# Design review: a nanobody against an Acidobacteriota fibronectin type-III domain

The target was a fibronectin type-III domain-containing protein from Acidobacteriota, and the sequence used may be one domain of it.

Target sequence: MDELTPKQCEAIAQNHAIELRFTKPAGLTLEVWRREGDTTGWELIAATTRQRYVDRPTKPGQYYEYRTRAKKGEAVSDFSPSTVVYGK

Starting nanobody (VHH): QVQLQESGGGLVQPGGSLRLSCSASGSIFRVDGMGWYRQALGKQRELVANINYDGDTLYIDSVKGRFTISRDNAKNMVYLQMNSLKPEDTAVYFCNADIKLEDGDLEDDEYWGQGTQVTVSS

The two are predicted to dock like this:
């Protein structure tokens, strides 16, 4: 399962949105987790097999942090390194 | 050239039930994951449930035991059975699908429905 750990995602601030891009094997489900300017609250915001997800709406200037992990059946990988981005 | 079409929203009393449906149509090679998201007034969109092609499900904690996601792979349909509805379930519910097009495996566009309103009056 550790070989399925996703790489750090790319995060690109857009107008009131954050575009995430993932590098992953085809067909693999990723959980997308987010926290906002608070160090305690990771929230599962999406699950996708695609290499892209857009988080919206986001607040200009707001701290966002994203991490992912792969899911295969009941098994999950370790979390990717996180990515910090500020909203636009 | 893909369309997602939701149905089944409405107004219900607390404790009531609704069944949401979503169909994917168009130039589709394969539908991988399908899921339901919701957005309450003044809040960000949040995941509710996801189901992959093989039938593996994922639910957020607040809906486990009350909501059931299922799919019909032959029809490219996904369903959300919502039981024991609570006022905090009030939101617009959106269908999402991970779609590979017939003429390209590299399509990265997001495919979302237009949303269906679910209102649970207290």
């Amino acid at each position: 399962m550790d070989e399925l750990t996703p790489k750090q995602c790319e995060a690109i601030a857009q107008n009131h949105a954050i575009e995430l891009r993932f590098t992953k094997p085809a067909g693999l489900t990723l959980e997308v987790w987010r926290r906002e300017g608070d160090t305690t609250g990771w929230e599962l915001i999406a699950a996708t097999t695609r290499q892209r997800y857009v988080d919206r709406p986001t607040k200009p200037g707001q701290y966002y942090e994203y991490r992912t992990r792969a899911k295969k059946g009941e098994a999950v990988s370790d979390f990717s390194p996180s990515t910090v981005v500020y909203g636009k | 050239q893909v369309q997602l079409q939701e149905s089944g929203g409405g107004l219900v009393q607390p404790g009531g039930s609704l069944r949401l449906s979503c169909s994917a149509s168009g130039s589709i090679f394969r539908v991988d994951g399908m899921g339901w998201y919701r957005q309450a007034l003044g809040k960000q969109r949040e995941l509710v449930a996801n189901i992959n092609y093989d039938g593996d499900t994922l639910y957020i904690d607040s809906v486990k035991g009350r909501f059931t996601i299922s799919r019909d792979n032959a029809k490219n349909m996904v369903y959300l059975q919502m039981n024991s509805l609570k006022p905090e379930d009030t939101a617009v519910y959106f269908c999402n699908a991970d779609i590979k097009l017939e003429d390209g495996d590299l399509e990265d566009d997001e495919y979302w429905g237009q949303g269906t309103q679910v209102t649970v009056s207290s």

Both chains are numbered sequentially, without an antibody numbering scheme. The target's site ran along a hydrophobic strand, Leu44 to Ala47, into a polar, basic stretch containing Thr48, Thr49, Arg50 and Arg52. The starting binder covered the strand with its framework and CDR2 and met the polar stretch mainly with CDR3. Nothing was assayed; all structures and binding effects were computed.

## 1. p.Asp98Glu/p.Asp108Ser

The p.Asp98Glu/p.Asp108Ser variant was predicted to engage the target more strongly than the starting design. In CDR3, Glu98 kept the aspartate's hydrogen bonds to target Thr48 and Thr49 and its contact with Arg50, while its packing shifted from Thr49 to Thr48. Ser108 retained a backbone hydrogen bond to target Arg50 but lost contact with Arg52, and binder Glu107 gained a hydrogen bond to the target's Gln51 backbone.

The longer acid may have fitted the threonines better, although neither change was tried alone. Both were carried forward.

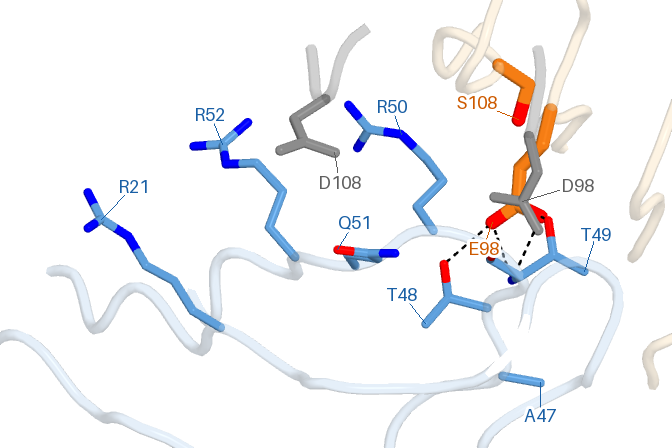
The p.Asp98Glu/p.Asp108Ser changes beside target Thr48, Thr49, Arg50 and Arg52, with old side chains gray, new ones orange and target residues blue. Only one of the repeated predictions is pictured each time, with dashes for its possible hydrogen bonds; the text goes by what most predictions agree on, which may be fewer bonds.

## 2. p.Leu58Thr

The binder carrying p.Leu58Thr outperformed the best design so far in modelled binding. In CDR2, Leu58 had rested against target Glu31, Leu44, Ala47 and Lys71; threonine kept only Glu31 and Ala47. Nearby, binder Asn52 gained a hydrogen bond to target Thr29, the binder's Thr57 backbone bonded to target Lys71, and binder Asp56 shifted its packing from target Gly73 to Lys72. Framework Tyr37 lost its bond to the target's Ala47 backbone.

A smaller, polar residue may have let CDR2 settle against this partly charged surface. The change was kept.

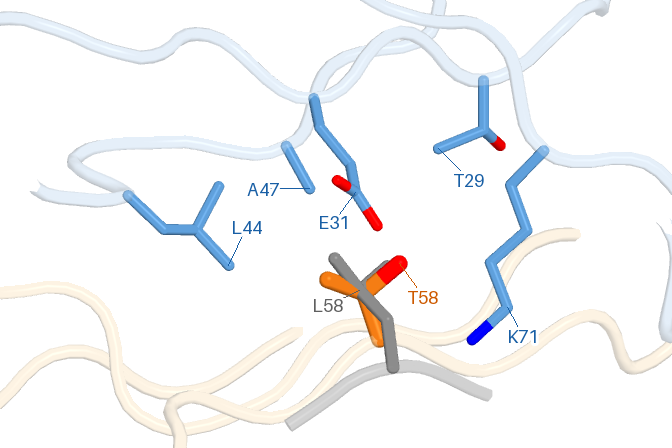
The p.Leu58Thr change with target Thr29, Glu31, Leu44, Ala47 and Lys71.

## 3. p.Asn52His/p.Ser108Asp

Predicted binding with p.Asn52His/p.Ser108Asp worsened. In CDR2, His52 lost the asparagine's hydrogen bond to target Thr29 and only grazed Gly27, Thr29 and Thr49. Binder Asp108 kept the backbone bond to target Arg50 and added a hydrogen bond to Thr49. A poor fit of the bulkier ring was a plausible cause, but was not isolated. Neither change was kept.

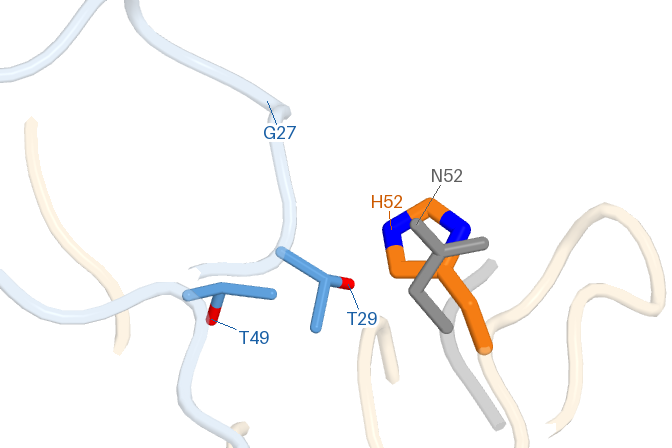
The p.Asn52His change with target Gly27, Thr29 and Thr49.

## 4. p.Asp32Leu

The p.Asp32Leu variant was computed to bind far less strongly than the best design so far and was dropped. Both residues at this CDR1 position merely brushed target Thr49, and CDR2 gained packing on target Lys71 and Gly73, so the contacts did not explain the loss.

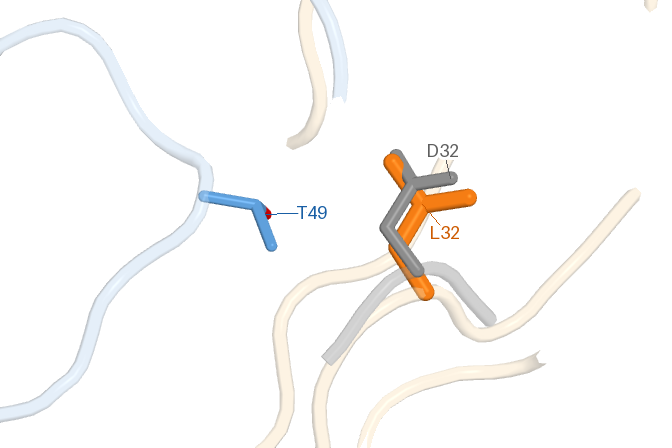
The p.Asp32Leu change beside target Thr49.

## 5. p.Glu107Tyr/p.Ser108Trp

The binder carrying p.Glu107Tyr/p.Ser108Trp fell far short of the best design so far in predicted binding. In CDR3, Glu107 had lain against target Arg50 and Gln51 and bonded to the Gln51 backbone, while the binder's Ser108 backbone held Arg50. The variant could not be placed reliably, leaving its contacts unknown. Aromatic bulk or the loss of an acid beside arginine may have been responsible. The pair was discarded.

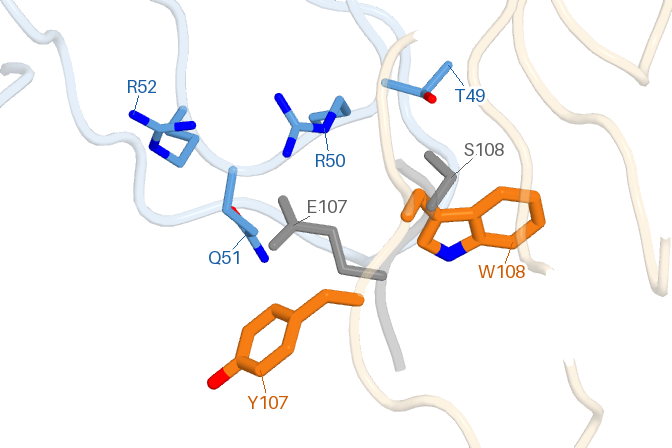
The p.Glu107Tyr/p.Ser108Trp variant laid onto the earlier design's pose, beside target Thr49 to Arg52.

## 6. p.Glu107Asp

Modelled binding with p.Glu107Asp improved. Like glutamate, Asp107 packed against target Arg50 and Gln51 and hydrogen-bonded to the Gln51 backbone. The unchanged contacts left the gain unexplained, though a shorter acid might hold them with less loss of flexibility. This became the best design so far.

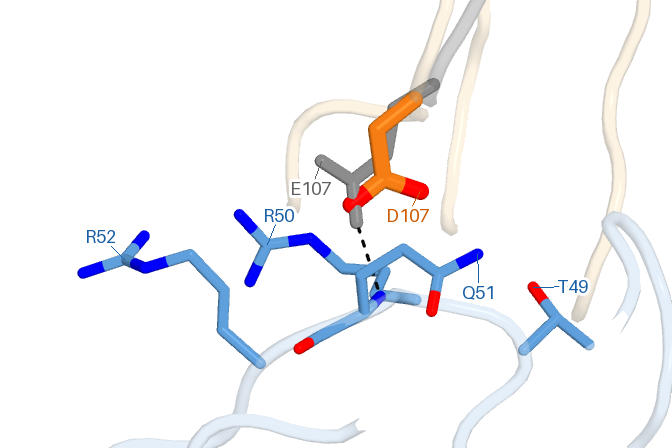
The p.Glu107Asp change with target Thr49, Arg50, Gln51 and Arg52.

## 7. p.Val31Ile/p.Asp105Ser

The p.Val31Ile/p.Asp105Ser variant was predicted to engage the target far more weakly than the best design so far. Neither position 31 in CDR1 nor 105 in CDR3 touched the target consistently, before or after. Binder Asp107 nevertheless lost its hold on target Arg50 and Gln51, suggesting an indirect effect on CDR3. The pair was not retained.

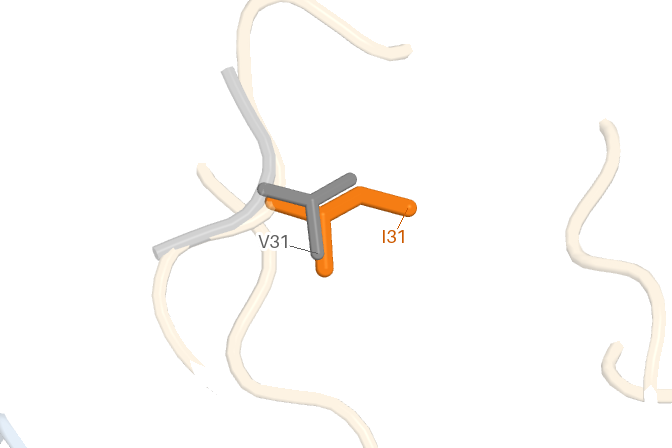
The p.Val31Ile change, with no target residue near enough to draw.

## 8. p.Asp103Asn/p.Leu106Pro

The binder carrying p.Asp103Asn/p.Leu106Pro greatly underperformed the best design so far in computed binding and was set aside. Neither CDR3 position made lasting target contact in either form. Binder Asp109 gained a salt bridge to target Arg52, and framework Gln44 lost its packing against target Pro57. These shifts did not readily explain the decline; lost charge or proline's backbone constraint might.

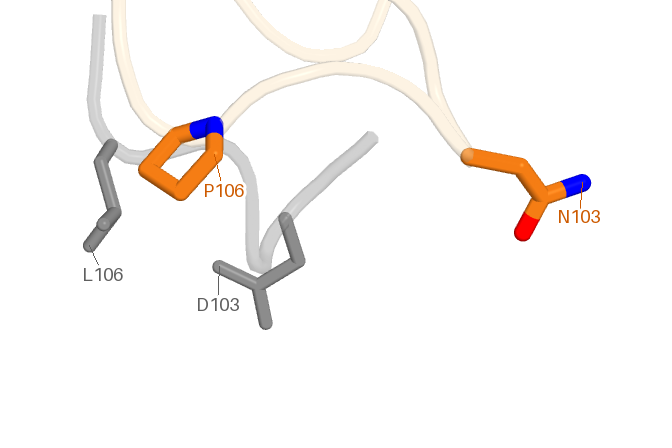
The p.Asp103Asn/p.Leu106Pro changes, with the old binder laid onto the new pose and no target residue in range.

## 9. p.Asp105Ser

Predicted binding with p.Asp105Ser alone worsened sharply. Serine, like aspartate, made no stable target contact, yet binder Asp107 lost its packing on target Arg50 and its bond to the Gln51 backbone. New framework contacts with target Ala46 and Pro57 evidently did not compensate. Asp105, which may have supported the loop's shape or charge, stayed.

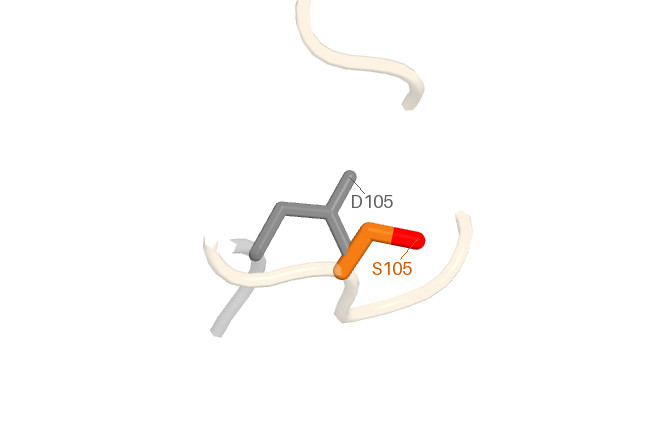
The p.Asp105Ser change, with no target residue close enough to show.

## 10. p.Val31Ile

The p.Val31Ile variant was modelled to bind about as strongly as the best design so far. Neither hydrophobic side chain engaged the target steadily, and the extra carbon appeared tolerated. This pointed to p.Asp105Ser as the damaging change in variant 7. Val31 was retained.

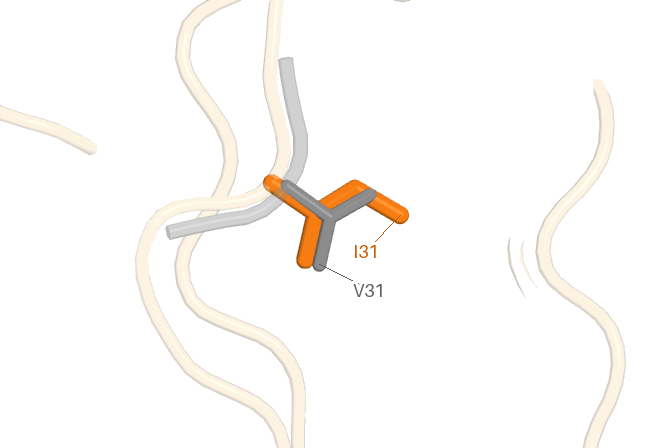
The p.Val31Ile change, with no target residue in range.

## 11. p.Asp105Ser/p.Leu106Pro

The binder carrying p.Asp105Ser/p.Leu106Pro fell far below the best design so far in predicted binding. Both positions still lacked persistent target contacts, and binder Asp107 lost the same interactions with target Arg50 and Gln51 as with serine alone. Proline offered no apparent rescue, and the pair was dropped.

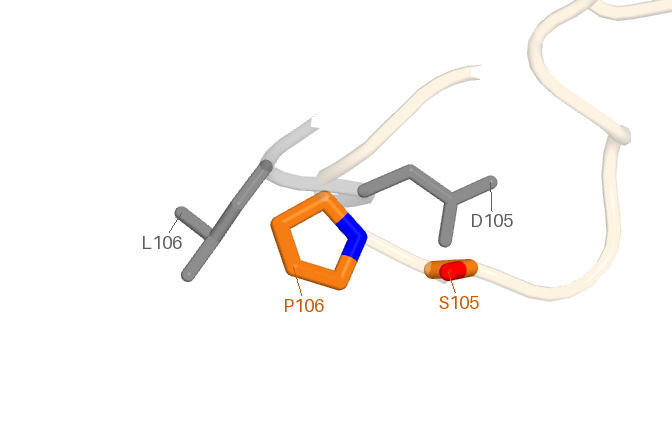
The p.Asp105Ser/p.Leu106Pro changes, with no target residue near enough to draw.

## 12. p.Asp103Asn

Computed binding with p.Asp103Asn worsened greatly. Neither acid nor amide held the target directly, but binder Asp107 lost its contacts with target Arg50 and Gln51. Because asparagine is nearly the same size as aspartate, the carboxylate probably mattered, whether for loop organization or for attraction to the basic patch. Asp103 stayed.

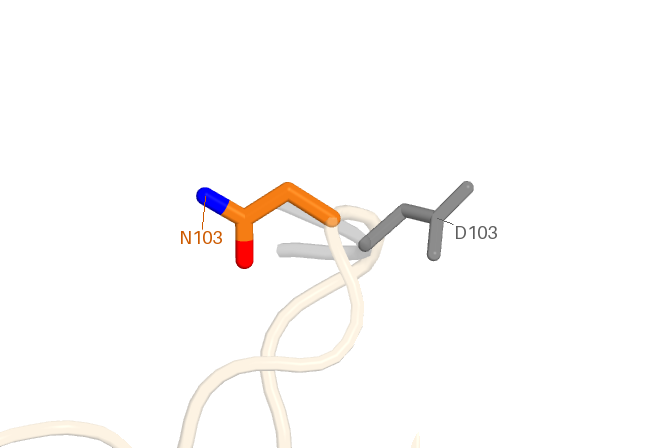
The p.Asp103Asn change, with no target residue close enough to show.

## 13. p.Glu98His

The p.Glu98His variant was predicted to bind far less strongly than the best design so far. His98 still rested against target Thr48 and Arg50 but lost the hydrogen bonds to Thr48 and Thr49, including that to the Thr49 backbone. Those hydroxyl and backbone groups appeared to need a carboxylate partner, so Glu98 was kept.

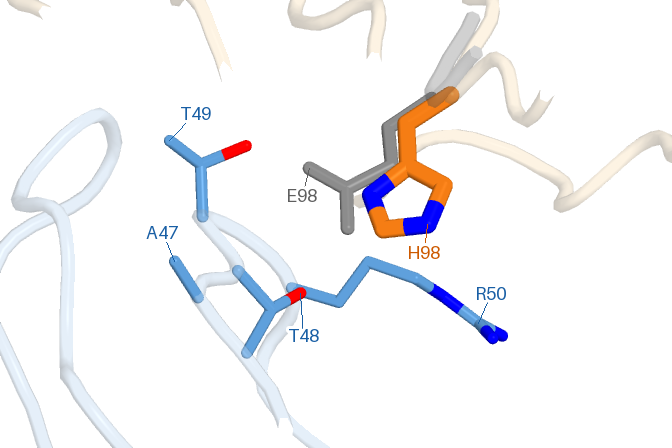
The p.Glu98His change with target Ala47, Thr48, Thr49 and Arg50.

## 14. p.Asp103Asn/p.Asp105Ser

The binder carrying p.Asp103Asn/p.Asp105Ser trailed the best design so far by a wide margin in modelled binding and was rejected. Neither position had a regular target partner before or after. As with each single change, binder Asp107 lost its packing on target Arg50 and its bond to the Gln51 backbone.

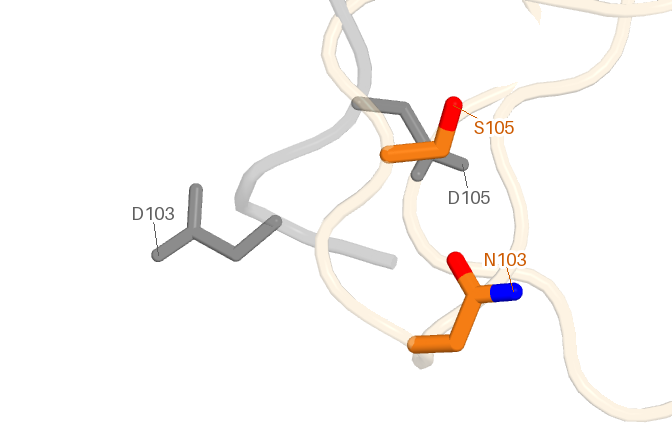
The p.Asp103Asn/p.Asp105Ser changes, with the old binder laid onto the new pose and no target residue in range.

## 15. p.Val31Ile/p.Asp103Asn

Predicted binding with p.Val31Ile/p.Asp103Asn worsened steeply. Both positions remained without stable target contact, while binder Asp107 no longer packed against target Arg50 and Gln51. The single changes implicated the loss of Asp103, and the pair was discarded.

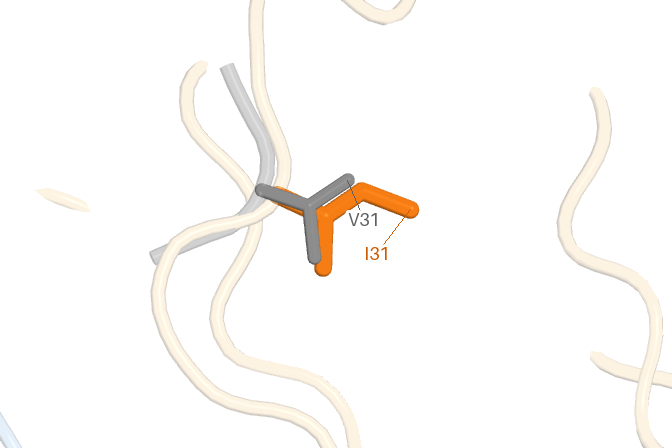
The p.Val31Ile change, with no target residue near enough to draw.

## 16. p.Asp107Lys

The p.Asp107Lys variant was computed to engage the target less strongly than the best design so far. Aspartate had packed against target Arg50 and Gln51 and bonded to the latter's backbone, whereas lysine only skimmed Gln51. A long, positive side chain probably suited the neighboring arginine poorly. Asp107 was kept.

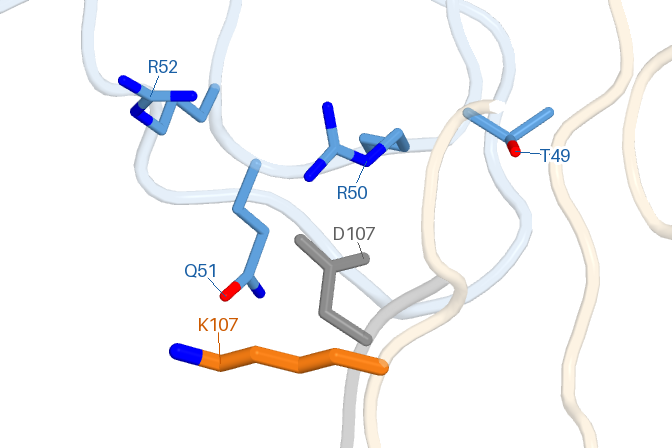
The p.Asp107Lys change with target Thr49, Arg50, Gln51 and Arg52.

## The resulting design

Variant 6 was the best overall. It carried p.Leu58Thr/p.Asp98Glu/p.Glu107Asp/p.Asp108Ser and was predicted to bind far better than the starting design, with a confidently modelled interface.

Final sequence: QVQLQESGGGLVQPGGSLRLSCSASGSIFRVDGMGWYRQALGKQRELVANINYDGDTTYIDSVKGRFTISRDNAKNMVYLQMNSLKPEDTAVYFCNAEIKLEDGDLDSDEYWGQGTQVTVSS

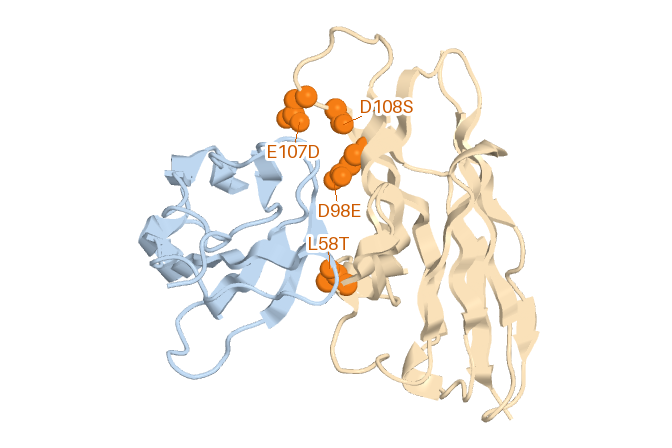
The final complex, with the target pale blue, the binder pale orange and side chains that differ from the start as orange spheres.

## What this target wants from a binder

The predictions favored an acidic CDR3 against target Thr48 to Gln51. Binder Glu98 supplied hydrogen bonds to the threonines, a short acid at 107 lay against target Arg50 and Gln51, and the binder's Ser108 backbone held Arg50.

On the hydrophobic strand, framework Leu47 covered target Leu44 to Ala46, with binder Ile60 also against Leu44, though neither was varied. In CDR2, the predictions preferred small, polar threonine to leucine at 58, alongside hydrogen bonds from binder Asn52, Thr57 and Asp56 to target Thr29, Lys71 and Gly73, respectively.

They disfavored histidine at binder position 98, lysine at 107, paired aromatics at 107 and 108, and His52 combined with Asp108. They also favored keeping binder Asp32, Asp103 and Asp105: these made little or no target contact, yet the replacement tried at each greatly weakened predicted binding.